# Design review: a nanobody against tubulin-specific chaperone A

The target is tubulin-specific chaperone A from Psoroptidia.

Target sequence: MSDPKINQIRIRTGVLKRSIKEKQSYEQELIRESERLNKMRELQKDEYEINKQQEIINETAMLLPDCQKRITAAYHDLQQLVEGMGEDYAENEIYLAAKALLQESSIP

Starting nanobody, numbered sequentially along the chain: QVQLQESGGGLVQAGGSLRLSCAASGSTSNILGMGWYRQAPGKQRELVAHSFDPLFTKYADSVKGRFTISRDNAKNTVYLQMNSLKPEDTAVYYCNAFVFDPSGRFEIYWGQGTQVTVSS

Co-folded model of the target and the binder:
């Protein structure tokens, strides 16, 4: 398919998907790192080890705002492309996949 | 700076359902996510479910399909709907909140816990 509009939608759908997965990966890591910190405190590990784990958590948490900015920008870009499409694309698989992702990613 | 209040625990027969609630108060603007952990006698506290945003919810494998976490951000409240309860679900259930303050400090706040007992 050499349709430029469909190719743009394919690319932007990929960008949004990857941006969402990246943020979710850090959120999942925060859960794991926090569980490790809780266990270290329960086992009464020394202050040096507790502080090192706290720093790891802080570093992970600091990544979330930029991840959200990238998701928001990628969502907006894809949404504009999809809203600019006519009915000629209504049954196109790439177009439909983009609409589904936007619906799944929207905040109520 | 964040206070958490759980409710909804109790005694229930196996196969039954309970709904836990946890309301956050205080400095709630920096809450990243809220979740539920549990601790059975003689065991370590373990994750049950956690929710950061509408796109990401994590469940322990042992509760998938039976428990559902949800959030009402307007009320700073997280819920845990527990269906098809088993005796193995008996534990004290703790709410927590992950808070990331603008100065870059990450903090975890815990509630007091609510007992859930599932009789056979």
């Amino acid at each position: 398919m050499s349709d430029p509009k469909i190719n743009q939608i394919r690319i932007r759908t990929g960008v949004l998907k990857r941006s969402i997965k990246e943020k979710q990966s850090y959120e999942q890591e925060l859960i794991r790192e926090s569980e490790r910190l809780n266990k270290m405190r329960e086992l009464q590990k020394d202050e040096y080890e507790i502080n090192k784990q706290q720093e790891i958590i802080n570093e992970t948490a600091m990544l979330l705002p930029d991840c959200q900015k990238r998701i928001t920008a990628a969502y907006h870009d894809l949404q504009q492309l999809v809203e600019g499409m006519g009915e000629d694309y209504a049954e196109n698989e790439i177009y439909l996949a983009a609409k589904a992702l936007l619906q799944e990613s929207s905040i109520p | 700076q964040v206070q958490l209040q759980e409710s909804g625990g109790g005694l229930v027969q196996a196969g039954g359902s309970l709904r836990l609630s946890c309301a956050a108060s205080g400095s709630t603007s920096n809450i990243l996510g809220m979740g539920w952990y549990r601790q059975a006698p003689g065991k370590q506290r373990e994750l049950v479910a956690h929710s950061f945003d509408p796109l990401f919810t994590k469940y322990a494998d042992s509760v998938k399909g039976r428990f559902t976490i949800s959030r009402d951000n307007a009320k700073n409240t997280v819920y845990l709907q527990m269906n098809s309860l088993k005796p193995e679900d008996t534990a004290v259930y703790y709410c927590n909140a992950f808070v990331f303050d603008p100065s870059g400090r990450f903090e975890i706040y815990w509630g007091q816990g609510t007992q859930v007992t599932v009789s056979s």

All structures and outcomes here come from computation, not from experiment.

## Step 1: Phe106 to Met, Ile108 to Tyr

Both substitutions lie in the binder's CDR3. Phe106 rests on target Leu30 and Ile57, with backbone hydrogen bonds to Gln54 and Asn58, while Ile108 touches target Ser34.

The resulting interface is predicted to be far less stable, so the starting design remains the template, the best design so far. Met106 keeps the hydrogen bonds but packs against target Ile57 and Asn58, leaving Leu30. Tyr108 still meets Ser34. Binder Trp110 gains a hydrogen bond and packing with target Asn38, while binder Phe98 loses target Ile31. Reduced hydrophobic coverage may outweigh the gain.

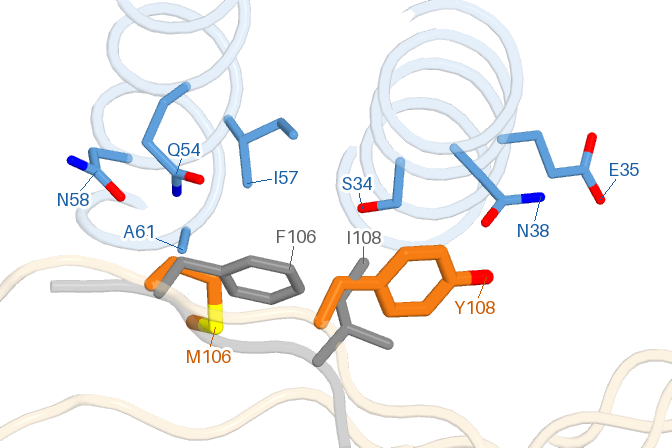
Phe106 to Met and Ile108 to Tyr, with old side chains gray, new ones orange, and target residues including Ser34, Ile57 and Asn58 blue. Throughout, dashed lines are the polar contacts of just the one model drawn; the text follows the consensus of the predictions, so the two can differ.

## Step 2: Lys58 to Tyr, Arg105 to Gln

Binder Lys58, in CDR2, lies against target Ile31. Arg105, in CDR3, only grazes target Asn58.

Modelled in complex, the variant seems about as good a binder, and the template stays. Tyr58 retains the Ile31 contact, and Gln105 brushes target Gln54 and Asn58. Neither positive charge appears essential.

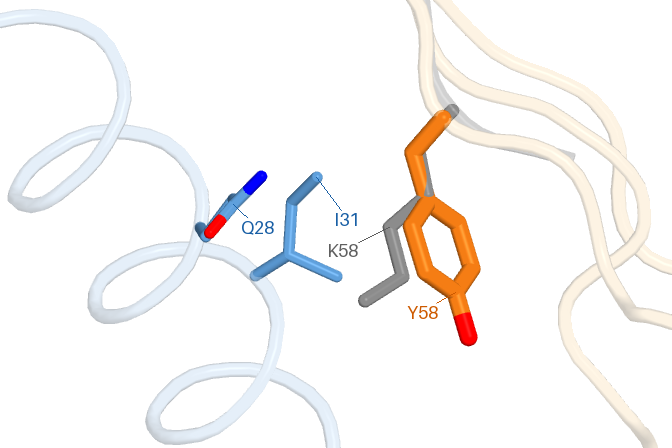
Lys58 to Tyr, beside target Gln28 and Ile31.

## Step 3: Phe56 to Met, Phe106 to Tyr

Phe56, in CDR2, spans target Gln24, Glu27, Gln28 and Ile31 along one helix. Phe106 covers target Leu30 and Ile57.

This binder is expected to be far looser than the template and is dropped. It cannot be placed reliably on the target, so no contacts explain the result. Losing the ring at 56 or burying a hydroxyl at 106 could each be costly.

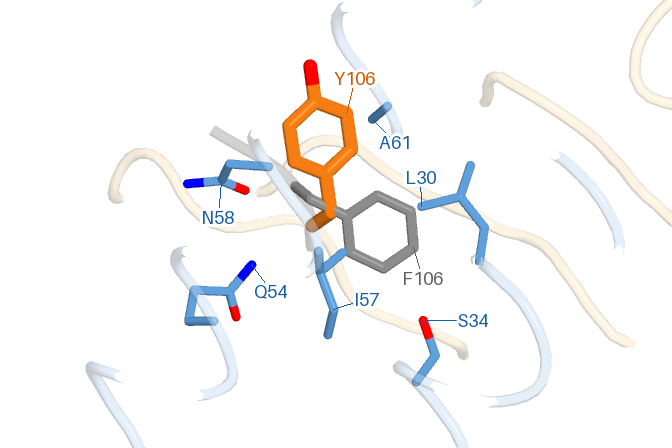
Phe106 to Tyr, with target Leu30, Gln54, Ile57 and Asn58.

## Step 4: Phe52 to Tyr, Arg105 to Leu

Phe52, in CDR2, sits on target Glu27, Leu30 and Ile31, whereas Arg105 hardly reaches target Asn58.

The pair is predicted to reduce affinity sharply, and the template is unchanged. Again the binding arrangement is uncertain. A tyrosine hydroxyl may be poorly suited to the hydrophobic surface of Leu30 and Ile31, although a cost from Leu105 cannot be excluded.

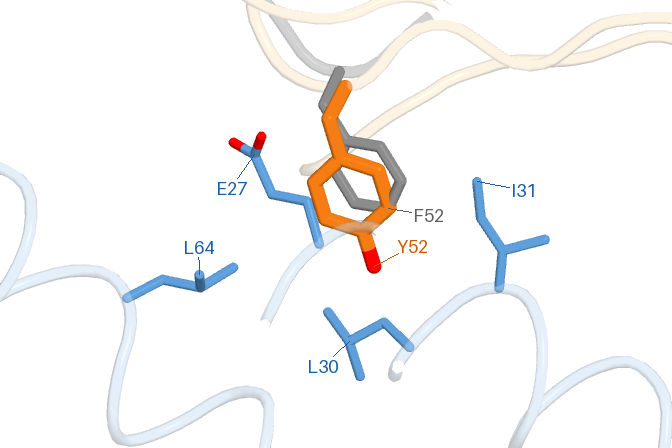
Phe52 to Tyr, laid onto the earlier design's pose, with target Glu27, Leu30, Ile31 and Leu64.

## Step 5: Pro54 to Ala, Arg105 to Tyr

Binder Pro54, in CDR2, has no lasting contact with the target, and Arg105 has only its glancing one with target Asn58.

The sequence containing both substitutions is computed to bind more tightly and becomes the template. Ala54 makes no steady contact either, but Tyr105 packs against target Gln54. Its ring plausibly offers the glutamine a broad, flat surface, though replacing proline could also help by relaxing CDR2.

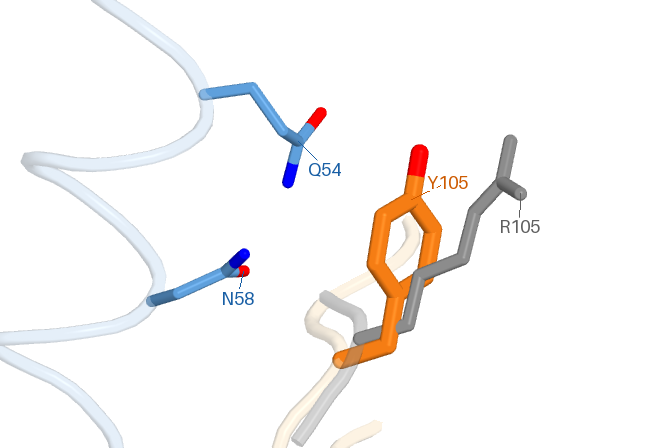
Arg105 to Tyr, beside target Gln54 and Asn58.

## Step 6: Phe100 to Leu, Phe106 to Leu

In CDR3, Phe100 contacts target Ala61 and Met62. Phe106 now touches Ala61 as well as target Leu30 and Ile57.

Predicted recognition of the target improves, and both leucines enter the template. Leu100 keeps Ala61 and gives up Met62, while Leu106 preserves all three packing partners and both backbone hydrogen bonds. Binder Tyr105 adds a hydrogen bond to target Gln54 and packing against Asn58, and binder Phe56 regains target Ile31. Smaller hydrophobic side chains may let the loop settle more closely, but their individual contributions are unresolved.

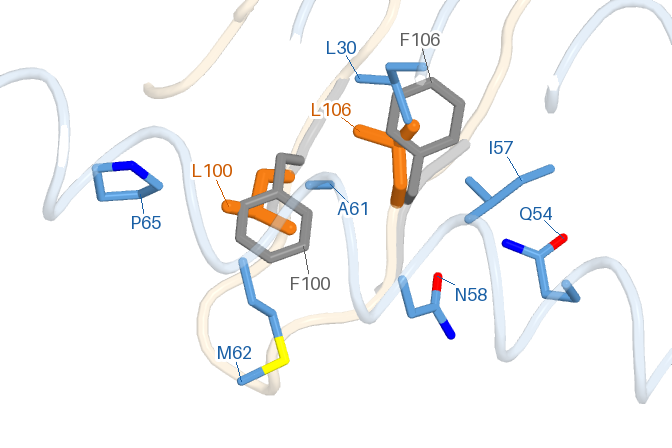
Phe100 to Leu and Phe106 to Leu, with target Leu30, Ile57, Ala61, Met62 and Pro65.

## Step 7: Ser29 to Asp, Tyr105 to Arg

Ser29, in CDR1, makes no consistent target contact. Tyr105 lies against target Gln54 and Asn58 and hydrogen-bonds to the former.

The modelled interface is plausibly less stable, so the template stands. Asp29 finds no partner, and Arg105 keeps the packing without the hydrogen bond. Exchanging a rigid ring for a flexible, charged chain is the likelier cost.

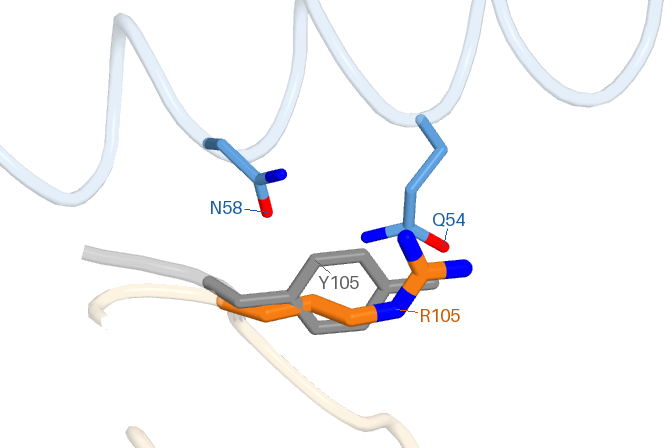
Tyr105 to Arg, beside target Gln54 and Asn58.

## Step 8: Leu55 to Phe, Tyr105 to Ile

Leu55, in CDR2, touches target Ile20 and Ser105 and makes a backbone hydrogen bond to Gln24. The binder's Tyr105 engages target Gln54 and Asn58.

In the modelled complex this variant seems a weaker binder, and it is set aside. Phe55 keeps the leucine's contacts and adds target Ile71, but Ile105 scarcely reaches either of the tyrosine's partners. The loss at 105 may mask any benefit from the larger residue at 55.

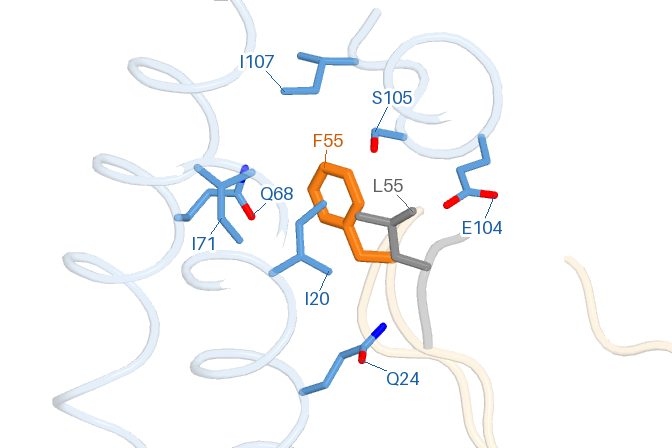
Leu55 to Phe, with target Ile20, Gln24, Ile71 and Ser105.

## Step 9: Phe56 to Tyr, Gly104 to Phe, Leu106 to Lys

Phe56 covers target Gln24, Glu27, Gln28 and Ile31. In CDR3, Gly104 skims target Asn58 and Met62, and Leu106 nestles among target Leu30, Ile57 and Ala61.

Binding is expected to be much looser than with the template, which is retained. Tyr56 loses Ile31, Lys106 holds no steady contact, and binder Tyr105 disengages. Phe104 does pack against Asn58 and Met62, and binder Leu32 reaches target Ala61. A charge at the hydrophobic site of 106 plausibly displaces this part of CDR3, though all three substitutions could contribute.

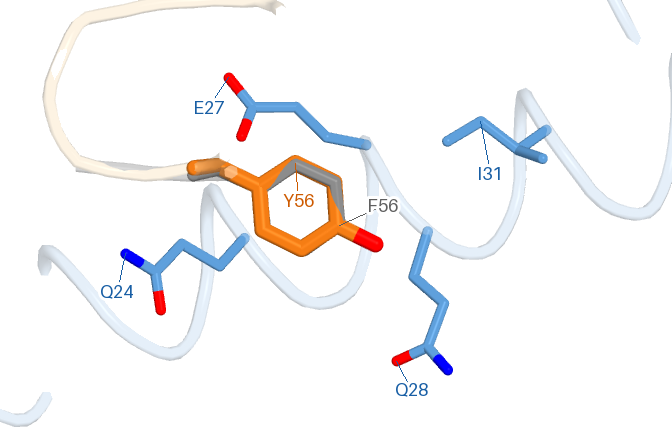
Phe56 to Tyr, with target Gln24, Glu27, Gln28 and Ile31.

## Step 10: Leu55 to Ile, Phe56 to Leu

These CDR2 neighbours together follow the target helix from Ile20 to Ile31, with Leu55 supplying a backbone hydrogen bond to Gln24.

The substitutions are predicted to reduce affinity and are not kept. Ile55 only brushes Ile20 and Gln24, while Leu56 holds target Gln24 and Glu27 but misses Gln28 and Ile31. Framework Tyr37 also loses a hydrogen bond to target Glu35. Branching near the backbone at 55 and a shorter reach at 56 may both spoil the fit.

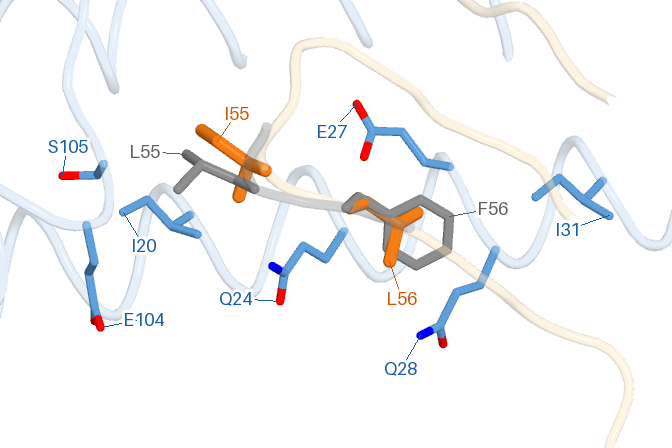
Leu55 to Ile and Phe56 to Leu, with target Ile20, Gln24, Glu27, Gln28 and Ile31.

## Step 11: Asp101 to Thr, Tyr105 to Arg

Asp101, in CDR3, has no regular target partner. Tyr105 meets target Gln54 and Asn58.

This sequence is computed to bind more loosely, leaving the template in place. Thr101 is likewise unengaged, and Arg105 again packs without the hydrogen bond to Gln54. The resemblance to step 7 points toward their shared substitution.

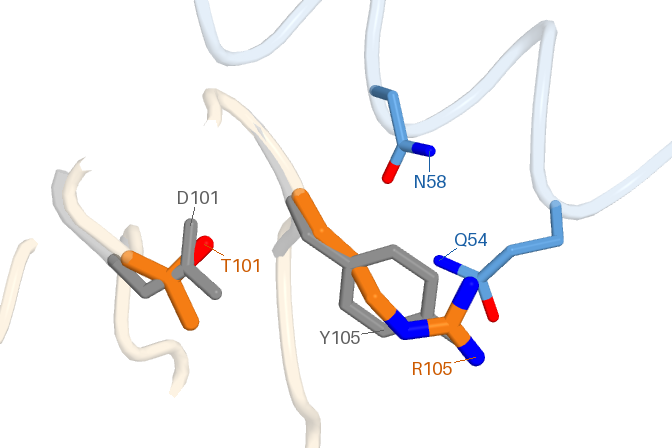
Asp101 to Thr and Tyr105 to Arg, with target Gln54 and Asn58.

## Step 12: Phe56 to Leu, Ile108 to Thr

Phe56 lies across target Gln24, Glu27, Gln28 and Ile31, and Ile108 leans on target Ser34.

Predicted recognition is far poorer than in the template, and the variant is discarded. Leu56 keeps every partner except Ile31, Thr108 hardly meets Ser34, and binder Tyr105 loses its hydrogen bond to target Gln54. Leucine has now missed Ile31 twice, suggesting that it is too short here, although the more polar residue at 108 may add to the cost.

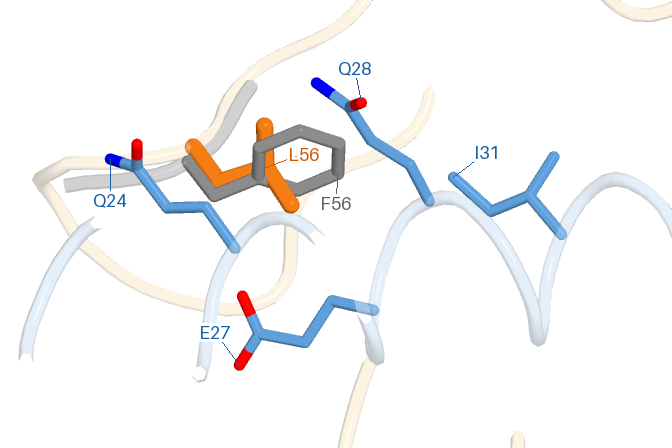
Phe56 to Leu, with target Gln24, Glu27, Gln28 and Ile31.

## Step 13: Asp53 to Asn, Tyr105 to Arg

Asp53, in CDR2, forms a salt bridge with target Lys23 while sitting near the like-charged Glu27. Tyr105 contacts target Gln54 and Asn58.

The interface is predicted to be far less stable, so the template holds. Asn53 loses the salt bridge and merely grazes Glu27, and Arg105 behaves as before. The drop exceeds those of steps 7 and 11, suggesting that attraction to Lys23 matters more than relief from repulsion by Glu27.

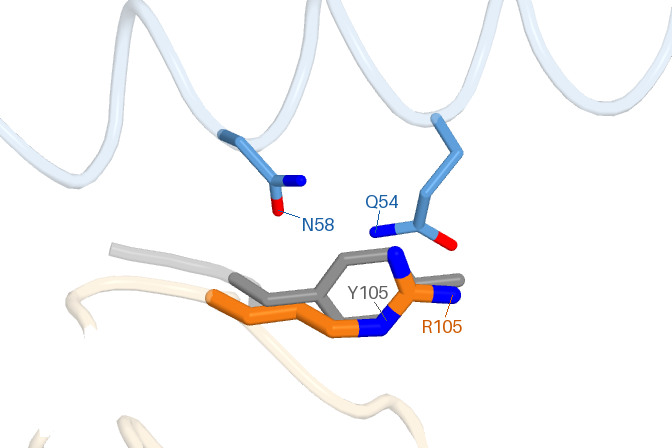
Tyr105 to Arg, shown with target Gln54 and Asn58.

## Step 14: Ser29 to Asp, Thr57 to Gln, Asp101 to Thr

These binder residues lie in CDR1, CDR2 and CDR3 respectively, and none touches the target consistently.

Modelled in complex, the variant seems a stronger binder and becomes the template. The contacts do not explain why, since the new residues have no steady partners either. Indeed, binder Phe98 loses target Ile31, Ile108 loses target Ser34, and Tyr105 loses its hydrogen bond to target Gln54. An indirect effect on loop shape or charge distribution is possible.

Because Asp29 and Thr101 are tolerated here, Arg105 looks more clearly responsible for steps 7 and 11, perhaps through loss of the ring more than of the hydrogen bond.

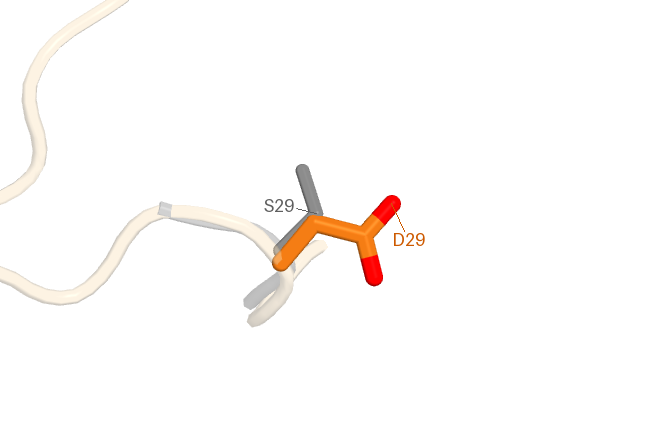
Ser29 to Asp, with no target residue near enough to be drawn.

## Step 15: Asp53 to Asn, Leu100 to Val

Asp53 pairs with target Lys23, and Leu100 now rests on target Ala61 and Pro65.

This binder is expected to be far looser than the template and is not carried forward. Asn53 again lacks the salt bridge, and the shorter Val100 makes no lasting contact. Binder Phe56 and Tyr105 lose target Ile31 and Gln54 respectively, while binder Leu55 and Ile108 pick up target Glu104 and Ser34. A second large drop with Asn53 supports a role for the charge, though Val100 may share the blame.

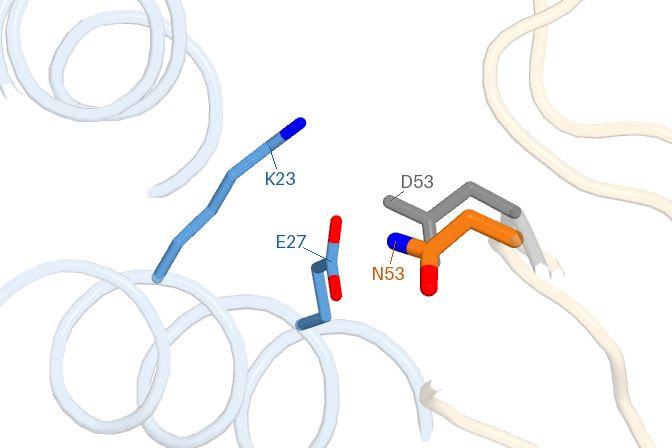
Asp53 to Asn, beside target Lys23 and Glu27.

## Step 16: Lys58 to Arg, Leu100 to Ile, Gly104 to Thr

Binder Lys58 touches target Ile31, Leu100 meets target Ala61 and Pro65, and Gly104 skims target Asn58 and Met62.

Together these substitutions are predicted to reduce affinity greatly, and the template is kept. Arg58 adds target Gln28 but approaches the positively charged target Arg32. Ile100 only grazes Ala61 and Thr104 gains nothing, although binder Phe98 recovers Ile31. Charge repulsion and a poor fit for a beta-branched residue at 100 are both plausible causes.

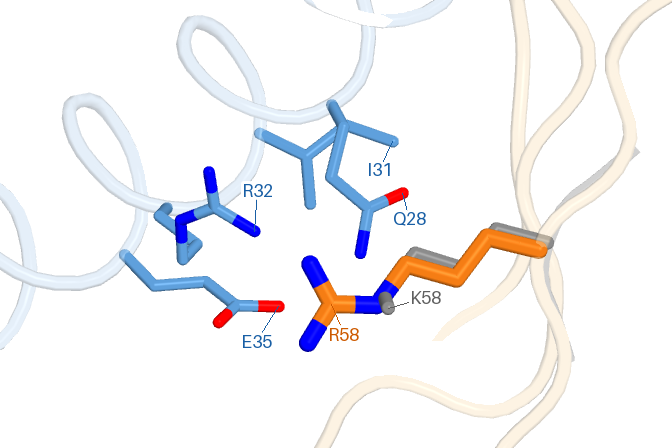
Lys58 to Arg, with target Gln28, Ile31, Arg32 and Glu35.

## The resulting design

The best design is the template from step 14, predicted to bind far better than the start, with a confidently modelled interface. It carries Ser29 to Asp, Pro54 to Ala, Thr57 to Gln, Phe100 to Leu, Asp101 to Thr, Arg105 to Tyr and Phe106 to Leu.

Final sequence: QVQLQESGGGLVQAGGSLRLSCAASGSTDNILGMGWYRQAPGKQRELVAHSFDALFQKYADSVKGRFTISRDNAKNTVYLQMNSLKPEDTAVYYCNAFVLTPSGYLEIYWGQGTQVTVSS

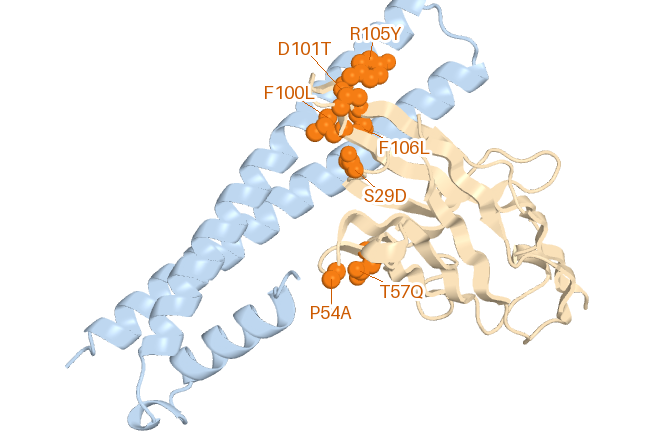
The whole final complex, with the target pale blue, the binder pale orange and side chains that differ from the start as orange spheres.

## What this target wants from a binder

The predictions favor close hydrophobic packing on the target's helices, supported by a salt bridge and backbone hydrogen bonds. Every step changes several residues, so preferences at single positions are inferences.

In CDR2, they favor Phe52 over target Leu30 and Ile31, a negative charge at 53 facing target Lys23, Leu55 against target Ile20, and a phenylalanine at 56 that reaches Ile31. Position 58 appears to accept lysine or tyrosine. Binder Tyr37, His50 and Phe98 add contacts but are never varied.

In CDR3, they favor leucine at 100 against target Ala61 and Pro65, tyrosine at 105 against target Gln54 and Asn58, and leucine at 106 among target Leu30, Ile57 and Ala61, with its backbone hydrogen bonds intact.

They disfavor designs that neutralize Asp53, add hydroxyls to the rings at 52, 56 or 106, shrink Phe56, put a charge at 106 or arginine at 58, or place beta-branched residues at 55, 100 or 105.